Scientist: The target is a DUF1858 domain-containing protein from a Bacteroidota bacterium.

Target sequence: MTVISRNTSIEELVEKIPASVSYLMKEGIRCIACGEPIWGTLEEAARDKGFDDNTIDRFVRELNELASSPGEEKQEPSIRVKKLKDL

Starting minibinder: SEEEEEELELRRRLNELYRRLFNHIKEIMPGEEYKRKRIRLIWRVIMAIQNGFDPEKLKRKFMKYYGFSEEQADKLIELIREIIEVEKLLQ

The predicted pose of the binder on its target:
């Protein structure tokens, strides 16, 4: 399921996929000298850091994997997991 | 493989924890005009954790610079502890 694309703004990306903040930092899409994201679209931010099209495609694919519903892959009746999420 | 399934489960758990963190911040700072400020806050929290997690210093920043109540700050710190534990399991 595709939730974002390379043209998705950083604001929308983080709103739809909150863990993308950590992902962007790990992949090097960050302002080294400041405490802010590189604003713009995902593609614009990635190109600012010198990433090519193939790498940007990987970012989009991997970020969309993060957006998958937690229940789709592991929809087992695990009471412990569901209880933790409800608390 | 079993290792790949465990890693993907942890990554999805991590995203769920970040979703809860973002939602709590949005409850405190609602509105579209604060969207960048909320993202900036989360960004700075992650940077601070990478430089050494200090929950008392972070709690003071939540309360002093962002105006959060002690209860609001305590809830955020608890979520951040869970995020750190999951991130340790991932690397």

None of these binders has been made or tested; all structures and outcomes are predictions.

The first trial changes the binder by R11N+R40F+R44Y. R40 forms a salt bridge with target E36, while R11 and R44 graze target L66 and G35. What happens?

Colleague: It underperforms badly in silico. The binder shifts, F40 lies against target E36, P37 and W39, and N11 and Y44 make no lasting contact. Removing positive charges near target E36 may contribute.

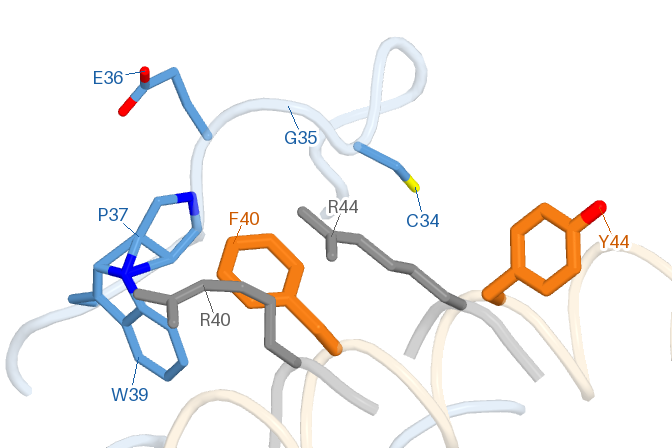
R40F+R44Y near target E36, P37 and W39, with old side chains gray, new ones orange and target residues blue. In every panel, a dashed line is a polar contact in that particular model; some don't hold up in repeat predictions, and the text doesn't count them.

Scientist: And R44D+M47F? Binder M47 rests on target M25 and G35, and R44 brushes that glycine.

Colleague: This falls far below the template, still the starting design. The binder moves, and F47 keeps target G35 but loses M25. A rigid ring may fit less well than flexible methionine, and target E36 may repel the aspartate.

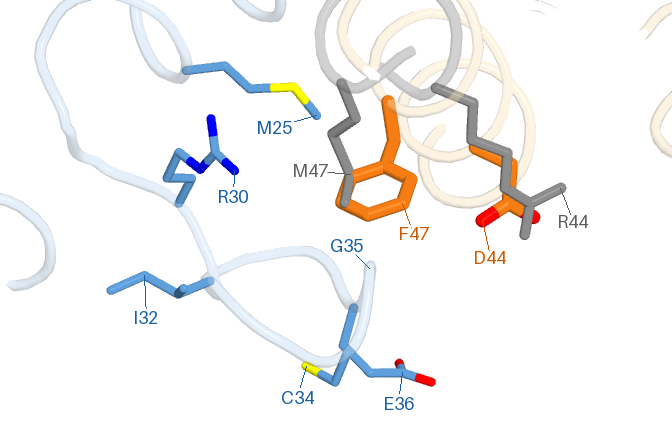
R44D+M47F near target M25, G35 and E36.

Scientist: What about N15R+R40K+R44K? N15 hydrogen-bonds to the backbone of target A19, and the arginines meet target E36 and G35.

Colleague: It underperforms heavily. No reliable binding arrangement emerges, so contacts cannot explain why.

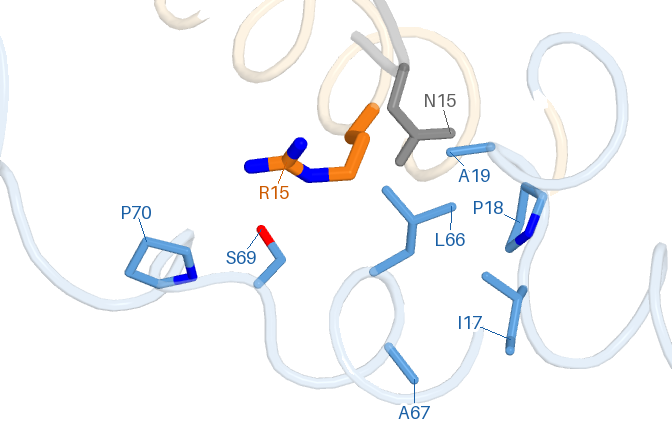
N15R near target P18, A19 and L66.

Scientist: R40H+W43Q alters target E36's salt-bridge partner and a tryptophan touching target V21, L24, M25, R30, E36 and P37. The result?

Colleague: A large drop in silico, with no dependable placement. Small, polar glutamine probably cannot cover that mostly nonpolar patch, though the changes are not separated.

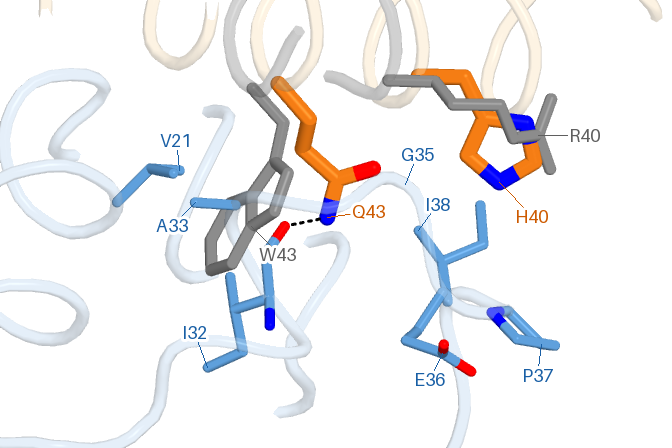
R40H+W43Q near target V21, E36 and P37.

Scientist: Next is Y18Q+I39F+Q50E. Y18 lies on target P18, A19 and S22, I39 on target E11, V14 and W39, and Q50 skims target M25 and R30.

Colleague: The template far outperforms it, and its placement is uncertain. Phenylalanine may crowd position 39, while glutamine may give up the tyrosine's packing.

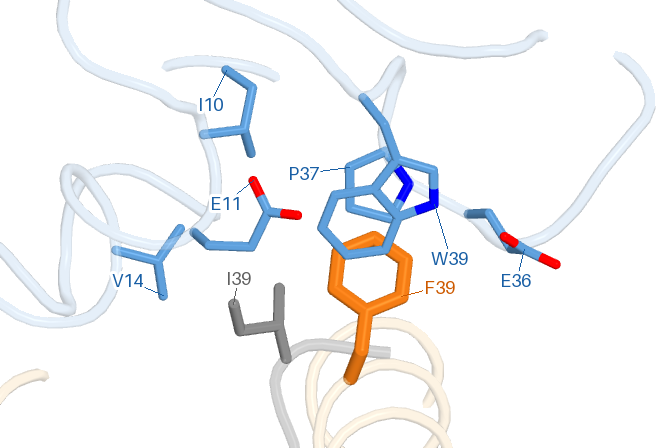
I39F, overlaid on the template's pose, near target E11, V14 and W39.

Scientist: How does E5L+L8A+E9L fare? None of these residues steadily touches the target.

Colleague: It matches the template in silico and is not kept. The replacements make no steady contact either. As the binder shifts, R19 hydrogen-bonds to the target backbone at E15 and K16 and R44 pairs with target E36, perhaps offsetting K35's lost bridge to target E15.

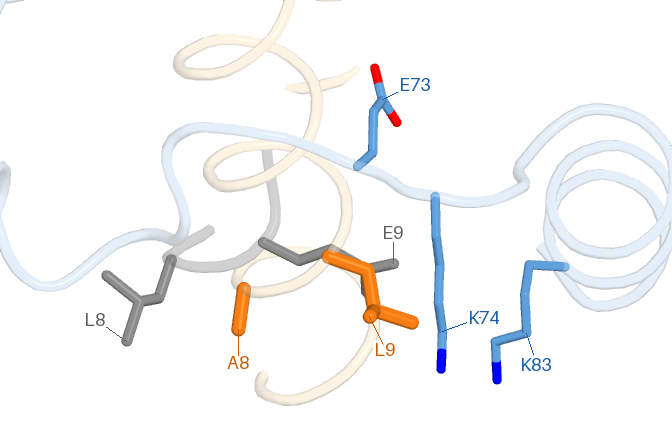
L8A+E9L with target E73, K74 and K83.

Scientist: And Y18W+M47T, where Y18 covers target P18, A19 and S22, and M47 covers target M25 and G35?

Colleague: It underperforms by a wide margin. The binder sits differently, with W18 on target V21 and A33, and T47 on target G35 alone. The larger ring may not fit the original site, and threonine may be too short for target M25.

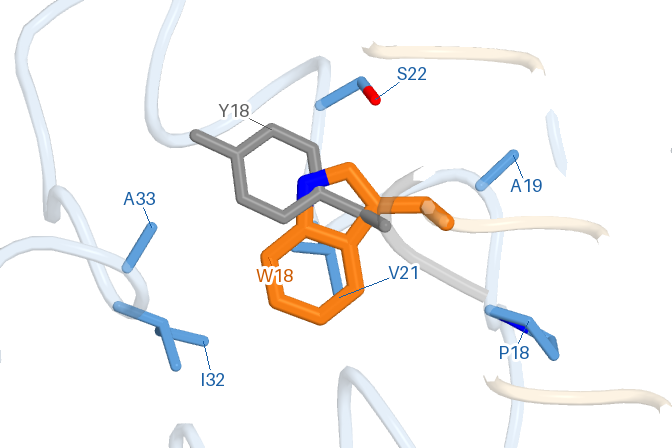
Y18W near target P18, V21 and A33.

Scientist: Take R12M+R36Q+I42V. R12 grazes target S68 and P70, R36 bridges to target E11 and leans on W39, and I42 touches target V21.

Colleague: Much worse in silico, without a trustworthy pose. Losing the charge pair and shortening a nonpolar contact could both matter.

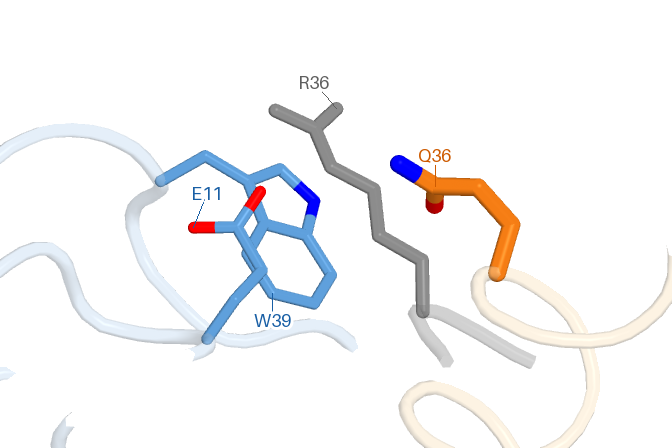
R36Q, overlaid on the template's pose, beside target E11 and W39.

Scientist: What of N15A+I39V+W43I? N15 meets target A19, I39 target E11, V14 and W39, and W43 the patch around target M25.

Colleague: It underperforms. The binder shifts and A15 loses contact. V39 touches target E11, V14, E15 and P37, while I43 finds target V14, V21, C31, I32 and P37. Isoleucine seems only a partial substitute for the broad ring, missing target L24 and M25.

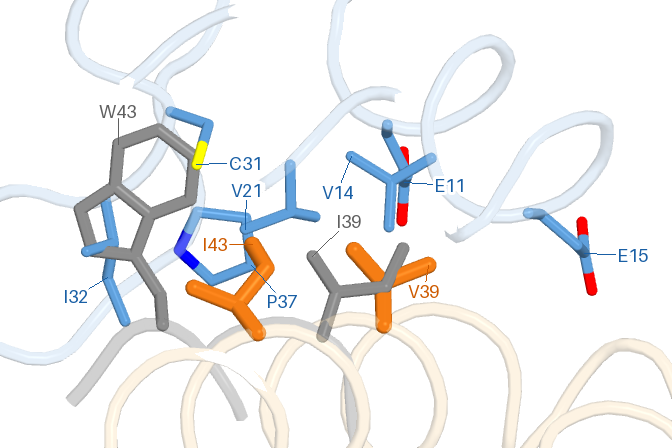
I39V+W43I near target V14, V21, I32 and P37.

Scientist: Then L14R+I42L. Binder L14 has no stable contact, and I42 sits against target V21.

Colleague: This outperforms the starting design in silico and becomes the template. In a shifted pose, L42 reaches target P18 as well as V21, R14 brushes target L66, and Q50 hydrogen-bonds to target S22. Target E15 loses its bridge to binder K35 but escapes binder E32's like charge. Broader nonpolar packing may help, though neither change is isolated.

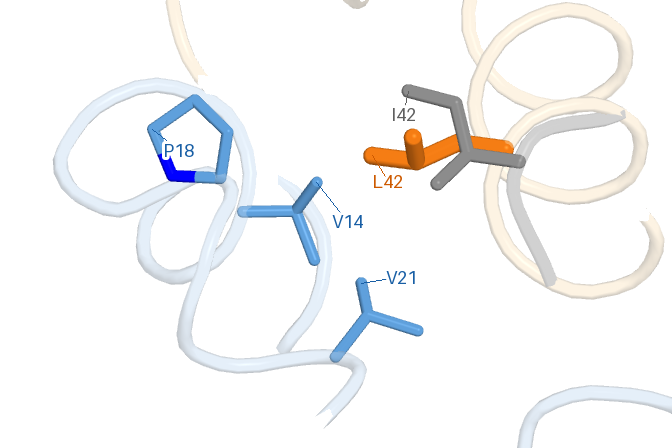
I42L near target V14, P18 and V21.

Scientist: And N15G+K26Y+R40K? N15 now bonds to target L66's backbone, binder K26 pairs with target E15, and R40 pairs with target E36 while touching P37 and W39.

Colleague: It comes out about level, so the template stays. The binder shifts, G15 and Y26 lack steady contacts, and K40 touches target E36 and W39 without a bridge. Those polar links appear dispensable here.

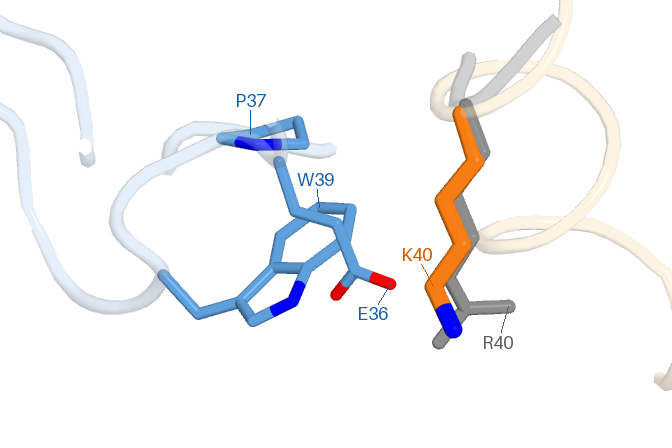
R40K beside target E36, P37 and W39.

Scientist: What about N15D+R40S+W43M, replacing the partners of target L66, E36 and the patch around M25?

Colleague: It underperforms severely, with no convincing placement. Since the previous trial tolerates changes at 15 and 40, suspicion falls on losing tryptophan, although the new aspartate could also hurt.

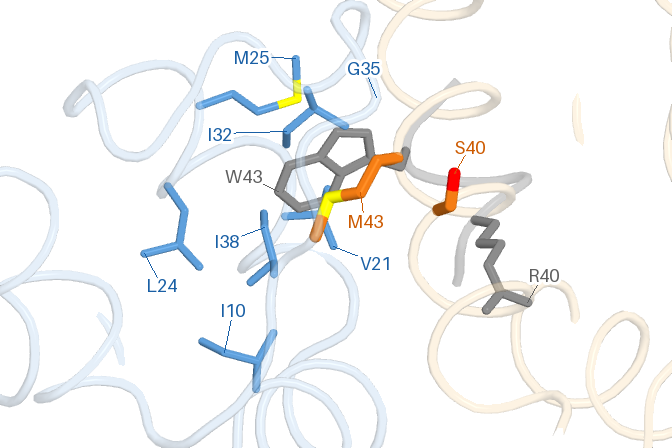
R40S+W43M near target V21, L24 and M25.

Scientist: Consider R14M+R36H+R40Y. R14 skims target L66, while R36 and R40 bridge to target E11 and E36, and both touch target W39.

Colleague: The template outperforms it. M14 loses contact, H36 hydrogen-bonds to target E11 and touches P37, and Y40 moves to target I32 and G35. The shift separates I39 from target W39 and W43 from target P37. Mostly neutral histidine may suit the glutamate less than arginine does.

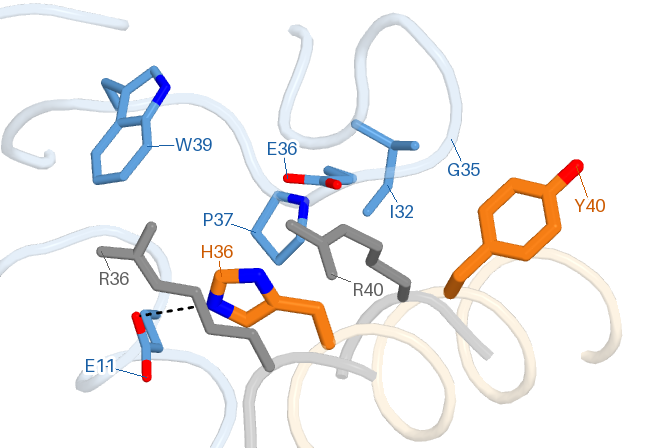
R36H+R40Y near target E11, I32, G35 and P37.

Scientist: And Y18K+I39A+L42G? Y18 contacts target P18 and A19, I39 target E11, V14 and W39, and L42 target P18 and V21.

Colleague: It greatly underperforms in silico and cannot be placed reliably. Stripping away so much nonpolar surface is the likely cause, and glycine may also loosen the helix.

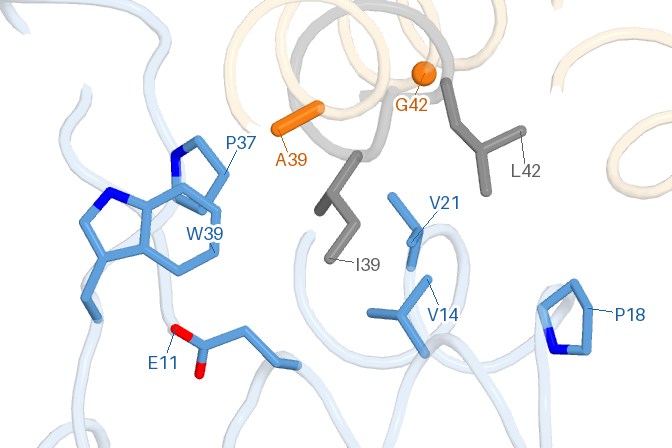
I39A+L42G, overlaid on the template's pose, near target V14, P18 and V21.

Scientist: Next, F22L+R40S+L42M. F22 rests on target V14, E15 and P18, R40 bridges to target E36, and L42 meets target P18 and V21.

Colleague: It outperforms the template in silico, and all three changes carry forward. L22 retains target E15 and P18, M42 retains target P18 and V21, and S40 hydrogen-bonds to target E36. Binder R19 gains a bridge to target E15. A small hydrogen-bond donor apparently suffices at 40, but the credit cannot be divided.

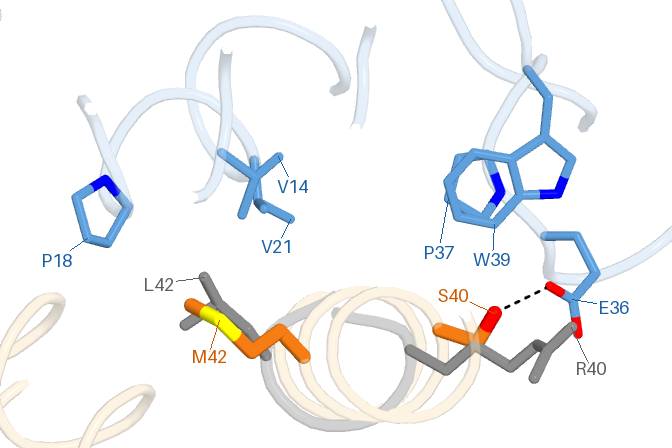
R40S+L42M near target P18, V21 and E36.

Scientist: How about L8Y+I39V+E87L? L8 now touches target P70, I39 target E11, V14 and W39, and E87 grazes target S22 and K26.

Colleague: This outperforms the template and replaces it. Y8 and V39 keep the same partners, while L87 has none. The binder shifts, bringing N15 onto target A19 and K35 onto target E15, and Y18 hydrogen-bonds to target S22. Valine may allow snugger seating, though the contacts single out no cause.

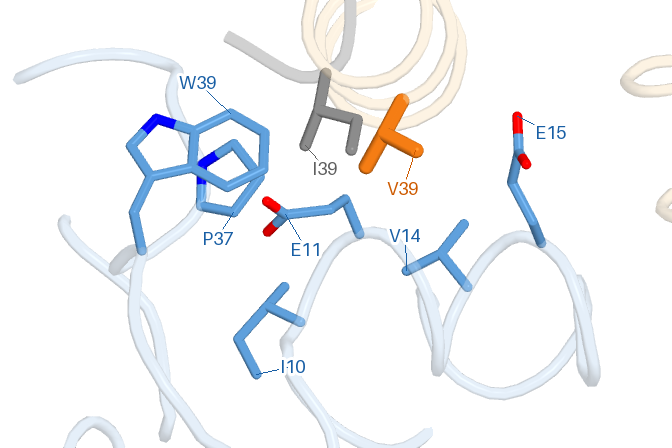
I39V near target E11, V14 and W39.

Scientist: And R36N+M47I+L89A? R36 pairs with target E11 and touches W39, M47 lies on target M25 and G35, and L89 has no steady partner.

Colleague: It underperforms sharply. In a shifted pose, N36 keeps only target W39, I47 keeps only target M25, and A89 stays uninvolved. Short, neutral asparagine cannot form the salt bridge, which plausibly hurts, as may the reduced reach at 47.

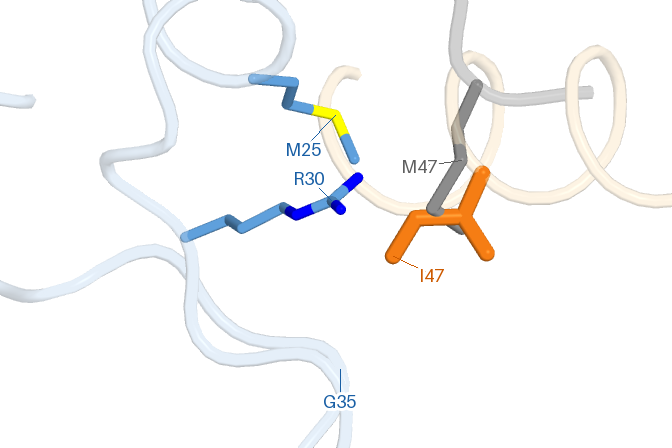
M47I near target M25, R30 and G35.

Scientist: What does E5S+R19S do? E5 lacks a steady contact, while R19 bonds to target K16's backbone, touches target P18 and pairs with target E72.

Colleague: It performs about equally in silico, and the template stays. S5 remains uninvolved, S19 only brushes target P18, and Y18 loses its hydrogen bond to target S22. These polar links seem to add little, perhaps because water competes for them.

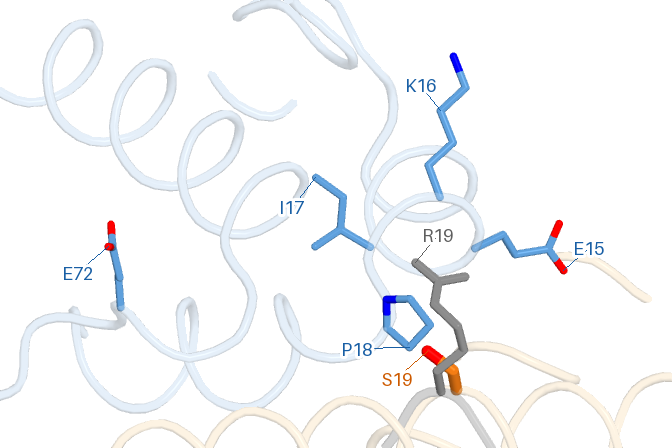
R19S near target K16, P18 and E72.

Scientist: And E2D+V39T? E2 makes no lasting contact, and V39 sits against target E11, V14 and W39.

Colleague: It underperforms drastically, with no reliable pose. Threonine resembles valine in shape but swaps a methyl for a hydroxyl, which is probably costly to bury. That is the likelier cause, although E2D comes with it.

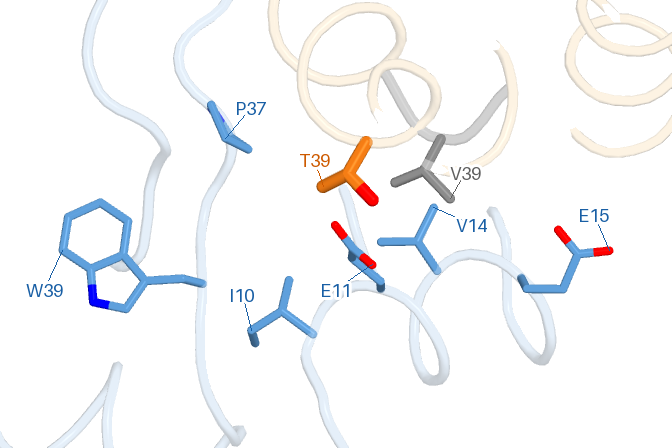
V39T near target E11, V14 and W39.

Scientist: Which design is best overall?

Colleague: The template carrying L8Y+L14R+F22L+I39V+R40S+I42M+E87L. It far outperforms the start in silico, with a confidently predicted interface.

Final sequence: SEEEEEEYELRRRRNELYRRLLNHIKEIMPGEEYKRKRVSLMWRVIMAIQNGFDPEKLKRKFMKYYGFSEEQADKLIELIREIIEVLKLLQ

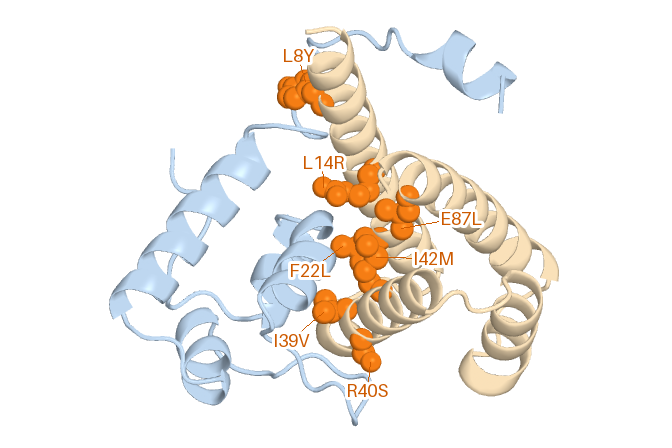
The final complex, with the target pale blue, the binder pale orange and side chains that differ from the start as orange spheres.

Scientist: What does this target want from a binder?

Colleague: The predictions favor a nonpolar core on the binder's second helix: broad W43 over target V21, L24, M25 and P37, valine or isoleucine at 39 against target V14 and W39, and flexible M47 on target M25 and G35. Binder I46, never varied, also covers target V21 and M25, and leucine or methionine at 42 accompanies gains. Around that core, they favor Y18 on target P18 and A19, and R36 paired with target E11. Serine serves at 40, with R44 supplying the charge for target E36, whereas the salt bridges from binder 19 and 26 look optional.

The predictions argue against replacing binder Y18, R36, W43, R44 or M47, making 39 polar, tiny or aromatic, and shrinking 42. Every trial combines changes, so each preference remains an inference.